Substitutions in an antibody Fv modelled against ribosomal protein mL53

The chemical problem at this site on large ribosomal subunit protein mL53, from Aspidochirotida, was one of mixed polarity. Aromatic and aliphatic side chains lay among charged and polar groups, spread over helices, strands and loops. A binder had to cover the nonpolar surface while providing partners for any polar groups it shielded from water. All structures and binding outcomes described here were computed, and none was measured in an assay.

Target sequence: MAKRAFEQVSLQFVKQIRLQFCPWEKSAKETRSFFSIIATNKVRETNPNCKFKTEVKHDGSTPQVLIEFDDGKKLLFKSEHLMCKEMVQKFTAIQQQKVAGAVNGGP

Starting antibody Fv: VH: EVQLVESGGGLVQPGGSLRLSCAASGYTITSSHMHWVRQAPGKGLEWIGGINAKDGETIFSPKFKGRFTISADTSKNTAYLQMNSLRAEDTAVYYCARDQGYDSLDYWGQGTLVTVSS VL: DIQMTQSPSSLSASVGDRVTITCRASSSDYNVFIHWYQQKPGKAPKLLIYSNFFLFSGVPSRFSGSRSGTDFTLTISSLQPEDFATYYCQQEGSSDTPGTFGQGTKVEIK

Residues were numbered sequentially along each chain, not by an antibody convention. In the starting model, heavy-chain H33 and D99 lay against target W24, and heavy-chain Y102 against target F21, P23 and R32. Target R32 also met light-chain F33, accepted light-chain S51 as a hydrogen-bond partner and formed a salt bridge with light-chain E92. Light-chain Y30, F53 and F54 covered further surface, much of it helical. Each round was built on, and compared with, the best design so far, termed the baseline.

In round 1, heavy-chain H33L was predicted to impair binding. The CDR-H1 histidine had rested against target W24, whereas the leucine variant could not be placed on the target with confidence. A flat, polar ring may have suited the tryptophan better than a branched aliphatic group did. The starting design remained the baseline.

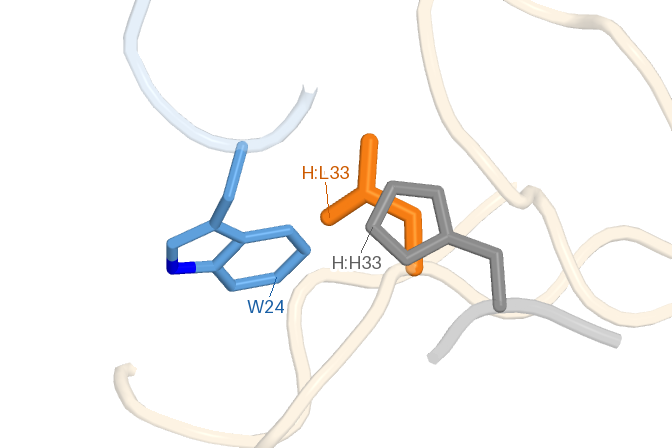
Heavy-chain H33L beside target W24, with the old side chain gray, the new one orange and target residues blue, as in all close-ups. Dashes in these pictures mark polar contacts in a single prediction; the text follows the consensus of the predictions, so the two can differ.

In round 2, light-chain F53I came out far ahead in the prediction. The CDR-L2 phenylalanine had lain on target A39 and T40, and the isoleucine instead met target F35 and F52. Elsewhere, light-chain Y50 gained contact with target V56 and light-chain R67 a hydrogen bond to target S36, while light-chain Y30 left target S33. The compact hydrocarbon side chain probably fitted against the two target rings, letting the surrounding residues settle differently. This variant became the baseline.

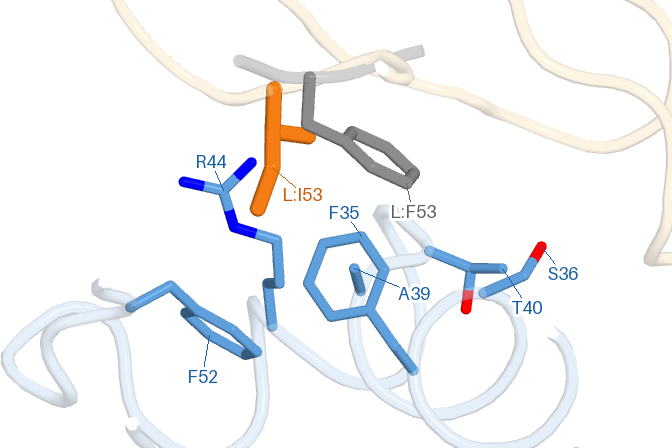
Light-chain F53I with target F35, S36, A39, T40, R44 and F52.

Round 3 combined heavy-chain N52R with light-chain E92M and was predicted to be strongly deleterious. The CDR-H2 asparagine had had no steady partner on the target, but the CDR-L3 glutamate had formed the salt bridge with target R32. No reliable binding arrangement emerged. Loss of the charge pair was a plausible cause, although this round could not separate the substitutions. Neither was kept.

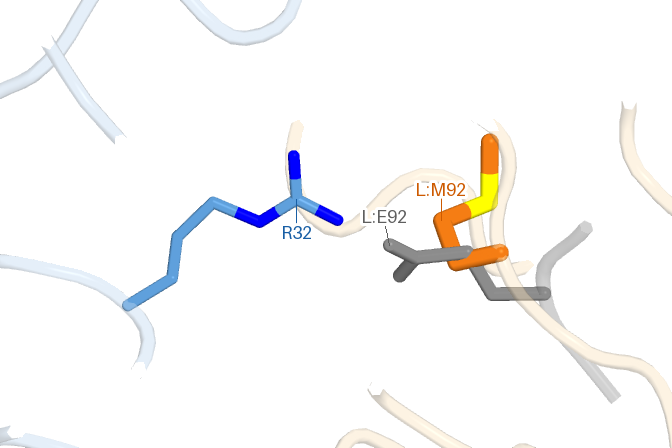
Light-chain E92M and target R32.

Round 4 tested light-chain E92M alone, and it fell far behind the baseline in the prediction. The model again failed to settle on a trustworthy complex. Methionine has a reach similar to that of glutamate but no charge, so it could not replace the salt bridge to target R32. The inference was that this arginine, surrounded by binder side chains, needed its counter-charge. The glutamate stayed.

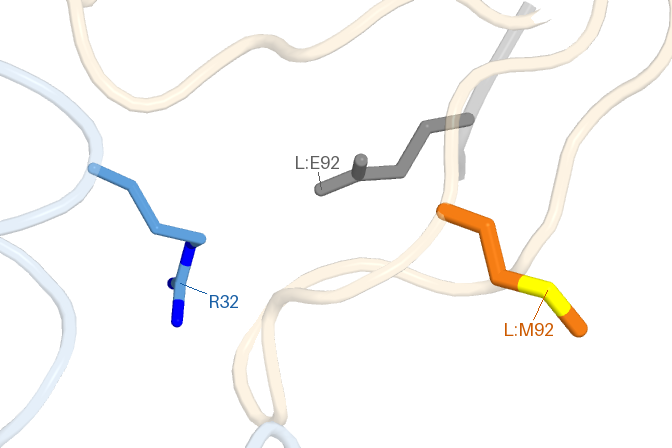
Light-chain position 92, showing E92M, with target R32.

In round 5, heavy-chain S31N together with light-chain E92M was predicted to impair binding severely. In the baseline, the CDR-H1 serine had been linked to target W24 by a backbone hydrogen bond. The variant's position on the target was uncertain, so the fate of that bond was unknown. Removing the partner of target R32 was enough to account for the result, and both substitutions were dropped.

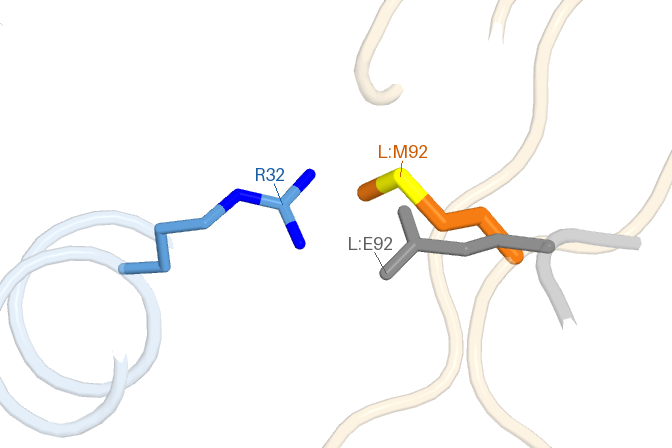
Light-chain E92M near target R32, with the variant laid onto the earlier design's pose.

Round 6 introduced light-chain F33Y, which was predicted to be highly deleterious. The CDR-L1 phenylalanine had sat against target R32 and S36, and with tyrosine no dependable complex was obtained. The only chemical difference was a hydroxyl at the ring tip. It may have lacked room against the target helix, or been buried without a hydrogen-bond partner. Phenylalanine was retained.

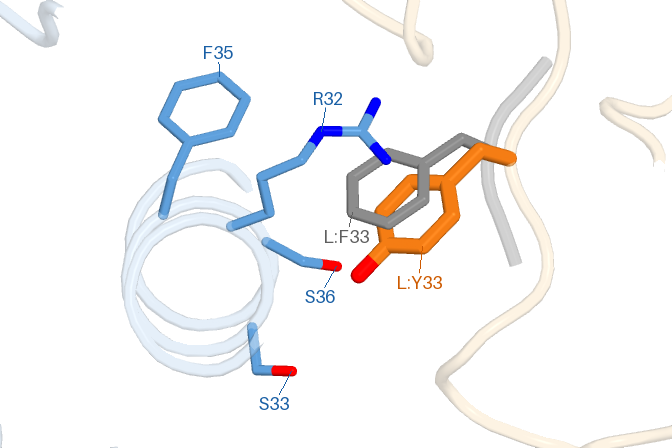
Light-chain F33Y with target R32, S33, F35 and S36, the variant laid onto the earlier design's pose.

In round 7, the light-chain pair N52I and E92M came out far behind in the prediction. The CDR-L2 asparagine had only grazed target S36, while the glutamate had paired with target R32. As with every variant carrying E92M, the binding geometry was unresolved. The isoleucine did not compensate, its own effect remained unknown, and the baseline stood.

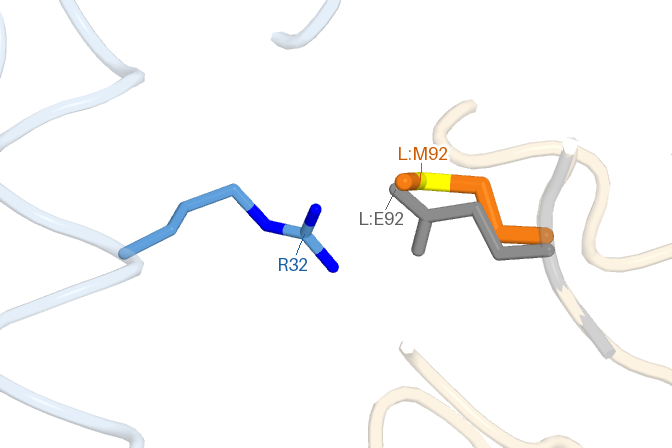
Target R32 and light-chain E92M, with the variant superposed on the earlier design's pose.

Round 8 paired heavy-chain S31N and N52R, and the combination was predicted to impair binding greatly. The new asparagine kept the backbone hydrogen bond to target W24, and position 52 still had no steady target contact. Heavy-chain D99 gained contact with target W24, while light-chain Y50 lost target V56. These modest shifts did not explain so large a setback. Neither substitution was carried forward.

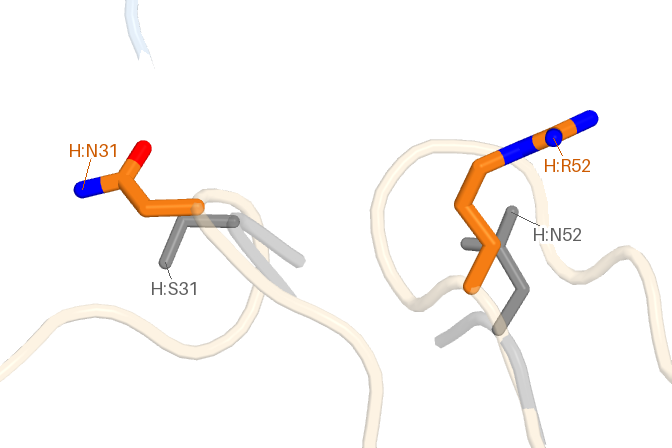
Heavy-chain S31N and N52R, with no target residue close enough to be drawn.

In round 9, light-chain Y50P with light-chain F54Y was predicted to be strongly deleterious. The framework tyrosine had covered target T54 and V56, and the CDR-L2 phenylalanine had lain across target F35, F52, K53 and T54. The variant could not be positioned reliably. Proline removed a ring and restricted the backbone, while tyrosine brought a hydroxyl to a largely nonpolar patch. Either could have disturbed the contact with the target strand, and both were discarded.

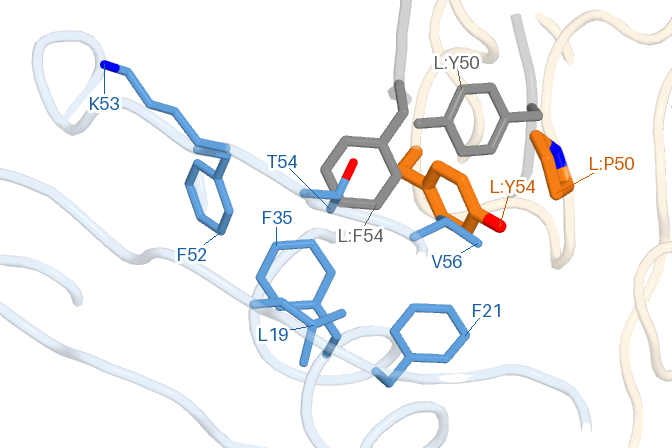
Light-chain F54Y and Y50P with target L19, F21, F35, F52, K53, T54 and V56.

Round 10 made heavy-chain Y102L and light-chain Y30R, which together came out far behind in the prediction. The CDR-H3 leucine still touched target F21, P23 and R32, and the CDR-L1 arginine kept target F6 and I37 and the backbone hydrogen bond to target S36. However, the hydrogen bonds from heavy-chain S31 to target W24 and from light-chain R67 to target S36 disappeared, as did the contact of light-chain S68 with target N41. Replacing the broad rings may have loosened the fit despite unchanged direct partners, though neither substitution could be singled out. Both tyrosines stayed.

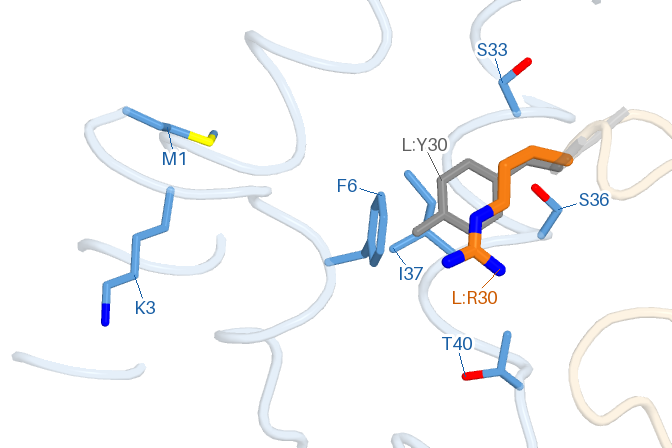
Light-chain Y30R with target M1, K3, F6, S33, S36, I37 and T40.

In round 11, light-chain Y30G and S51N were jointly predicted to impair binding severely. The tyrosine had covered target F6 and I37 and made a backbone hydrogen bond to target S36, and the CDR-L2 serine had hydrogen-bonded to target R32. The modelled complex became unreliable. Glycine offered no side chain for the nonpolar surface, and asparagine may have been too large beside the arginine, but their shares were unknown. The baseline was unchanged.

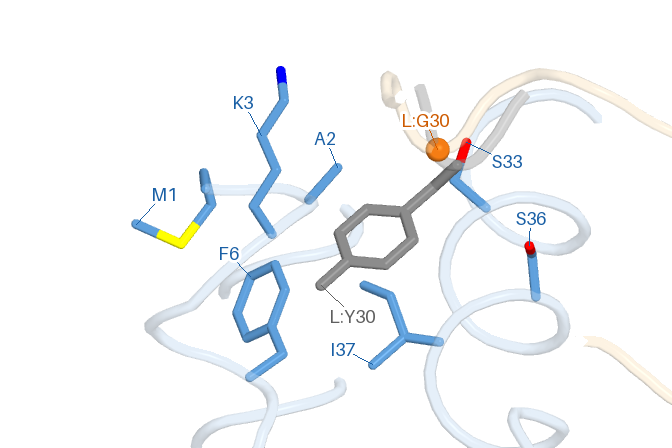
Light-chain Y30G with target M1, A2, K3, F6, S33, S36 and I37, the variant laid onto the earlier design's pose.

Round 12 combined heavy-chain Y102T with light-chain F56H and was predicted to be highly deleterious. Threonine retained contact with target F21, P23 and R32, and neither residue at light-chain position 56 engaged the target steadily. Hydrogen bonds were lost between heavy-chain S31 and target W24 and between light-chain N31 and target S33. The small threonine probably covered its partners less fully than tyrosine had, although an indirect effect of the histidine could not be excluded. The pair was not kept.

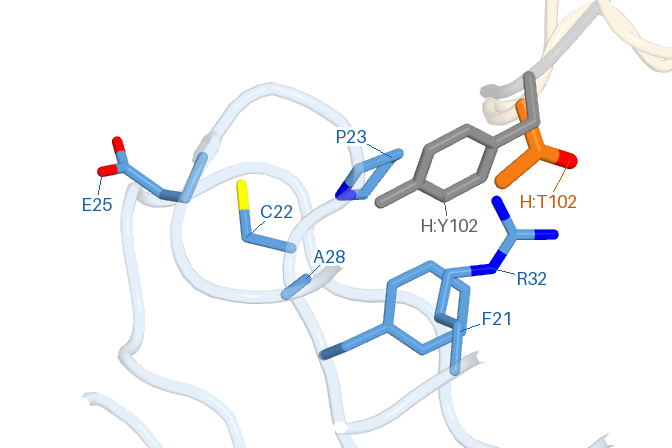
Heavy-chain Y102T with target F21, C22, P23, E25, A28 and R32.

In round 13, heavy-chain N52R on its own came out behind in the prediction. Neither asparagine nor arginine made a steady target contact, so the contacts offered no explanation. The setback was smaller than in round 8, suggesting that heavy-chain S31N had added a cost in that pairing. Asparagine was retained.

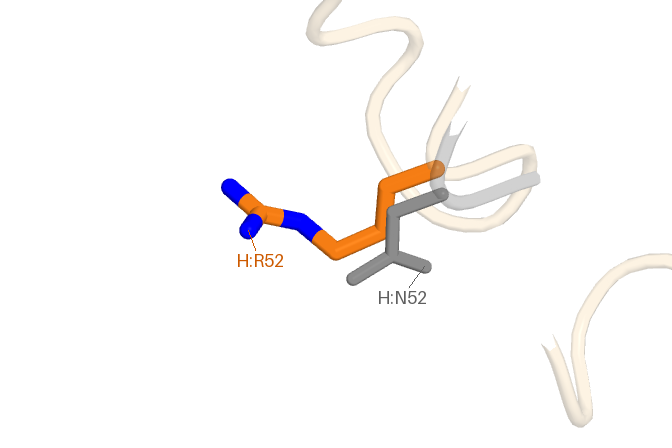
Heavy-chain N52R, with no target residue near enough to be shown.

Round 14 isolated light-chain F54Y, which was predicted to impair binding. The antibody adopted a different pose, in which the tyrosine lay against target K15 and D70 and hydrogen-bonded to the latter, away from target F35, F52, K53 and T54. The original patch seemed to accommodate the hydroxyl poorly, and the new hydrogen bond did not make up for leaving it. Phenylalanine stayed.

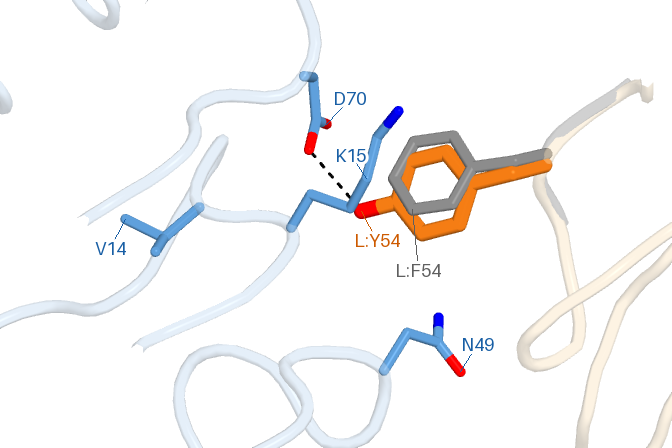
Light-chain F54Y with target V14, K15, N49 and D70, the old binder laid onto the new pose.

In round 15, heavy-chain S32Y together with heavy-chain Q100Y was predicted to be beneficial. The CDR-H1 serine had scarcely reached target W24, whereas its replacement lay against target W24 and H58. In CDR-H3, the new tyrosine kept the glutamine's backbone hydrogen bond to target H58 and added packing on target V56 and H58. Heavy-chain D99 also gained contact with target W24, light-chain F33 with target F35 and light-chain I53 with target R44, while light-chain R67 lost its hydrogen bond to target S36. The rings probably buried surface that the polar side chains had left open, though the gain could not be divided between them. Both entered the baseline.

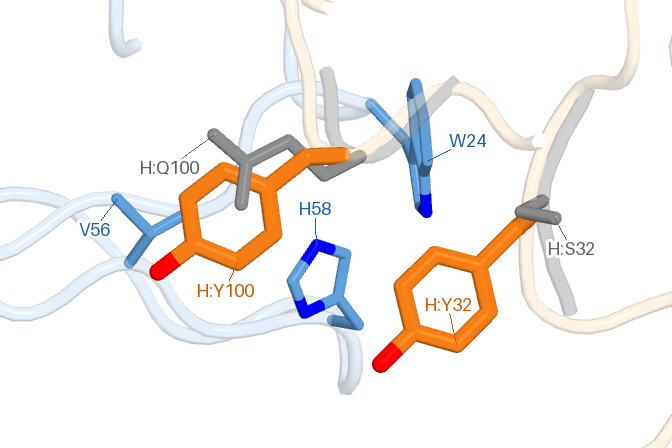
Heavy-chain Q100Y and S32Y with target W24, V56 and H58.

Round 16 introduced heavy-chain Y102T and light-chain I53L, and the variant fell far behind the baseline in the prediction. Threonine again kept target F21, P23 and R32. Leucine held target F52 but exchanged target F35 and R44 for A39. Light-chain F33 also lost target F35, while light-chain Y30 gained target T40 and light-chain R67 regained its hydrogen bond to target S36. Poorer coverage of target F35 may have contributed, but Y102T had appeared in another large setback, so leucine could not be blamed alone. Neither was adopted.

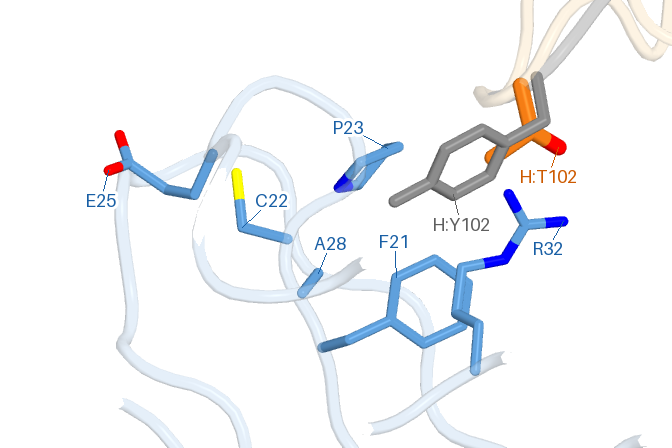
Heavy-chain Y102T among target F21, C22, P23, E25, A28 and R32.

In round 17, heavy-chain G101V with light-chain Y50A was predicted to be strongly deleterious. The CDR-H3 glycine had lightly brushed target P23 and W24, and the tyrosine had hydrogen-bonded to target T54 and covered target V56. No credible placement was found for the variant. Valine may have crowded the target loop or strained CDR-H3, while alanine lacked both ring and hydroxyl. Their effects were not separated, and both were discarded.

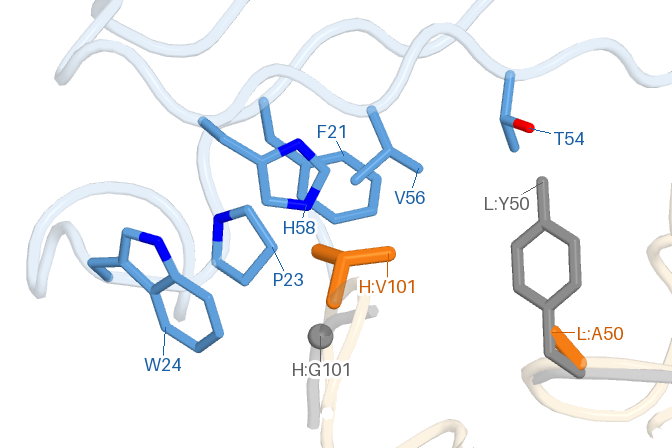
Heavy-chain G101V and light-chain Y50A with target F21, P23, W24, T54, V56 and H58, the variant laid onto the earlier design's pose.

The best design overall was that of round 15, carrying light-chain F53I and heavy-chain S32Y and Q100Y. It came out far ahead of the starting design in the prediction, with a confidently modelled interface.

Final antibody Fv: VH: EVQLVESGGGLVQPGGSLRLSCAASGYTITSYHMHWVRQAPGKGLEWIGGINAKDGETIFSPKFKGRFTISADTSKNTAYLQMNSLRAEDTAVYYCARDYGYDSLDYWGQGTLVTVSS VL: DIQMTQSPSSLSASVGDRVTITCRASSSDYNVFIHWYQQKPGKAPKLLIYSNIFLFSGVPSRFSGSRSGTDFTLTISSLQPEDFATYYCQQEGSSDTPGTFGQGTKVEIK

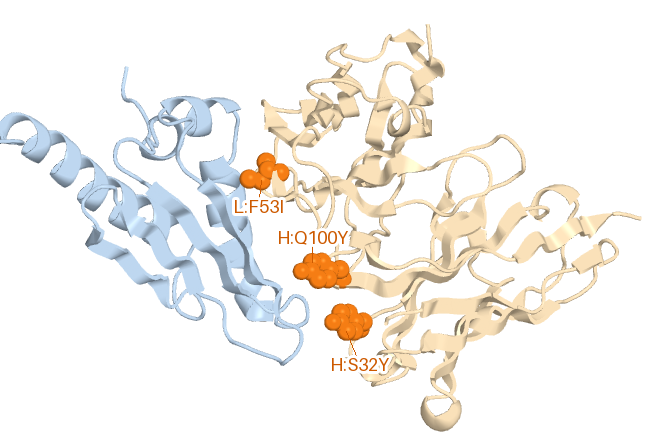
The whole final complex, with the target pale blue, the binder pale orange and side chains that differ from the start as orange spheres.

Taken together, the predictions favored a negative charge at light-chain position 92 opposite target R32, and nonpolar side chains around target F35: isoleucine at light-chain position 53 and phenylalanine at light-chain positions 33 and 54. Around target W24, V56 and H58, they favored rings, namely histidine at heavy-chain position 33 and tyrosines, tested as a pair, at heavy-chain positions 32 and 100. They also supported keeping heavy-chain G101 and Y102 by target P23, light-chain Y30 by target I37, light-chain Y50 on the target strand and light-chain S51 by target R32, although these were only altered in combinations. The changes to avoid, according to the predictions, were removing the counter-charge to target R32, adding a hydroxyl to light-chain F33 or F54, placing arginine at heavy-chain position 52 and, less certainly, trading the interface tyrosines for non-aromatic side chains.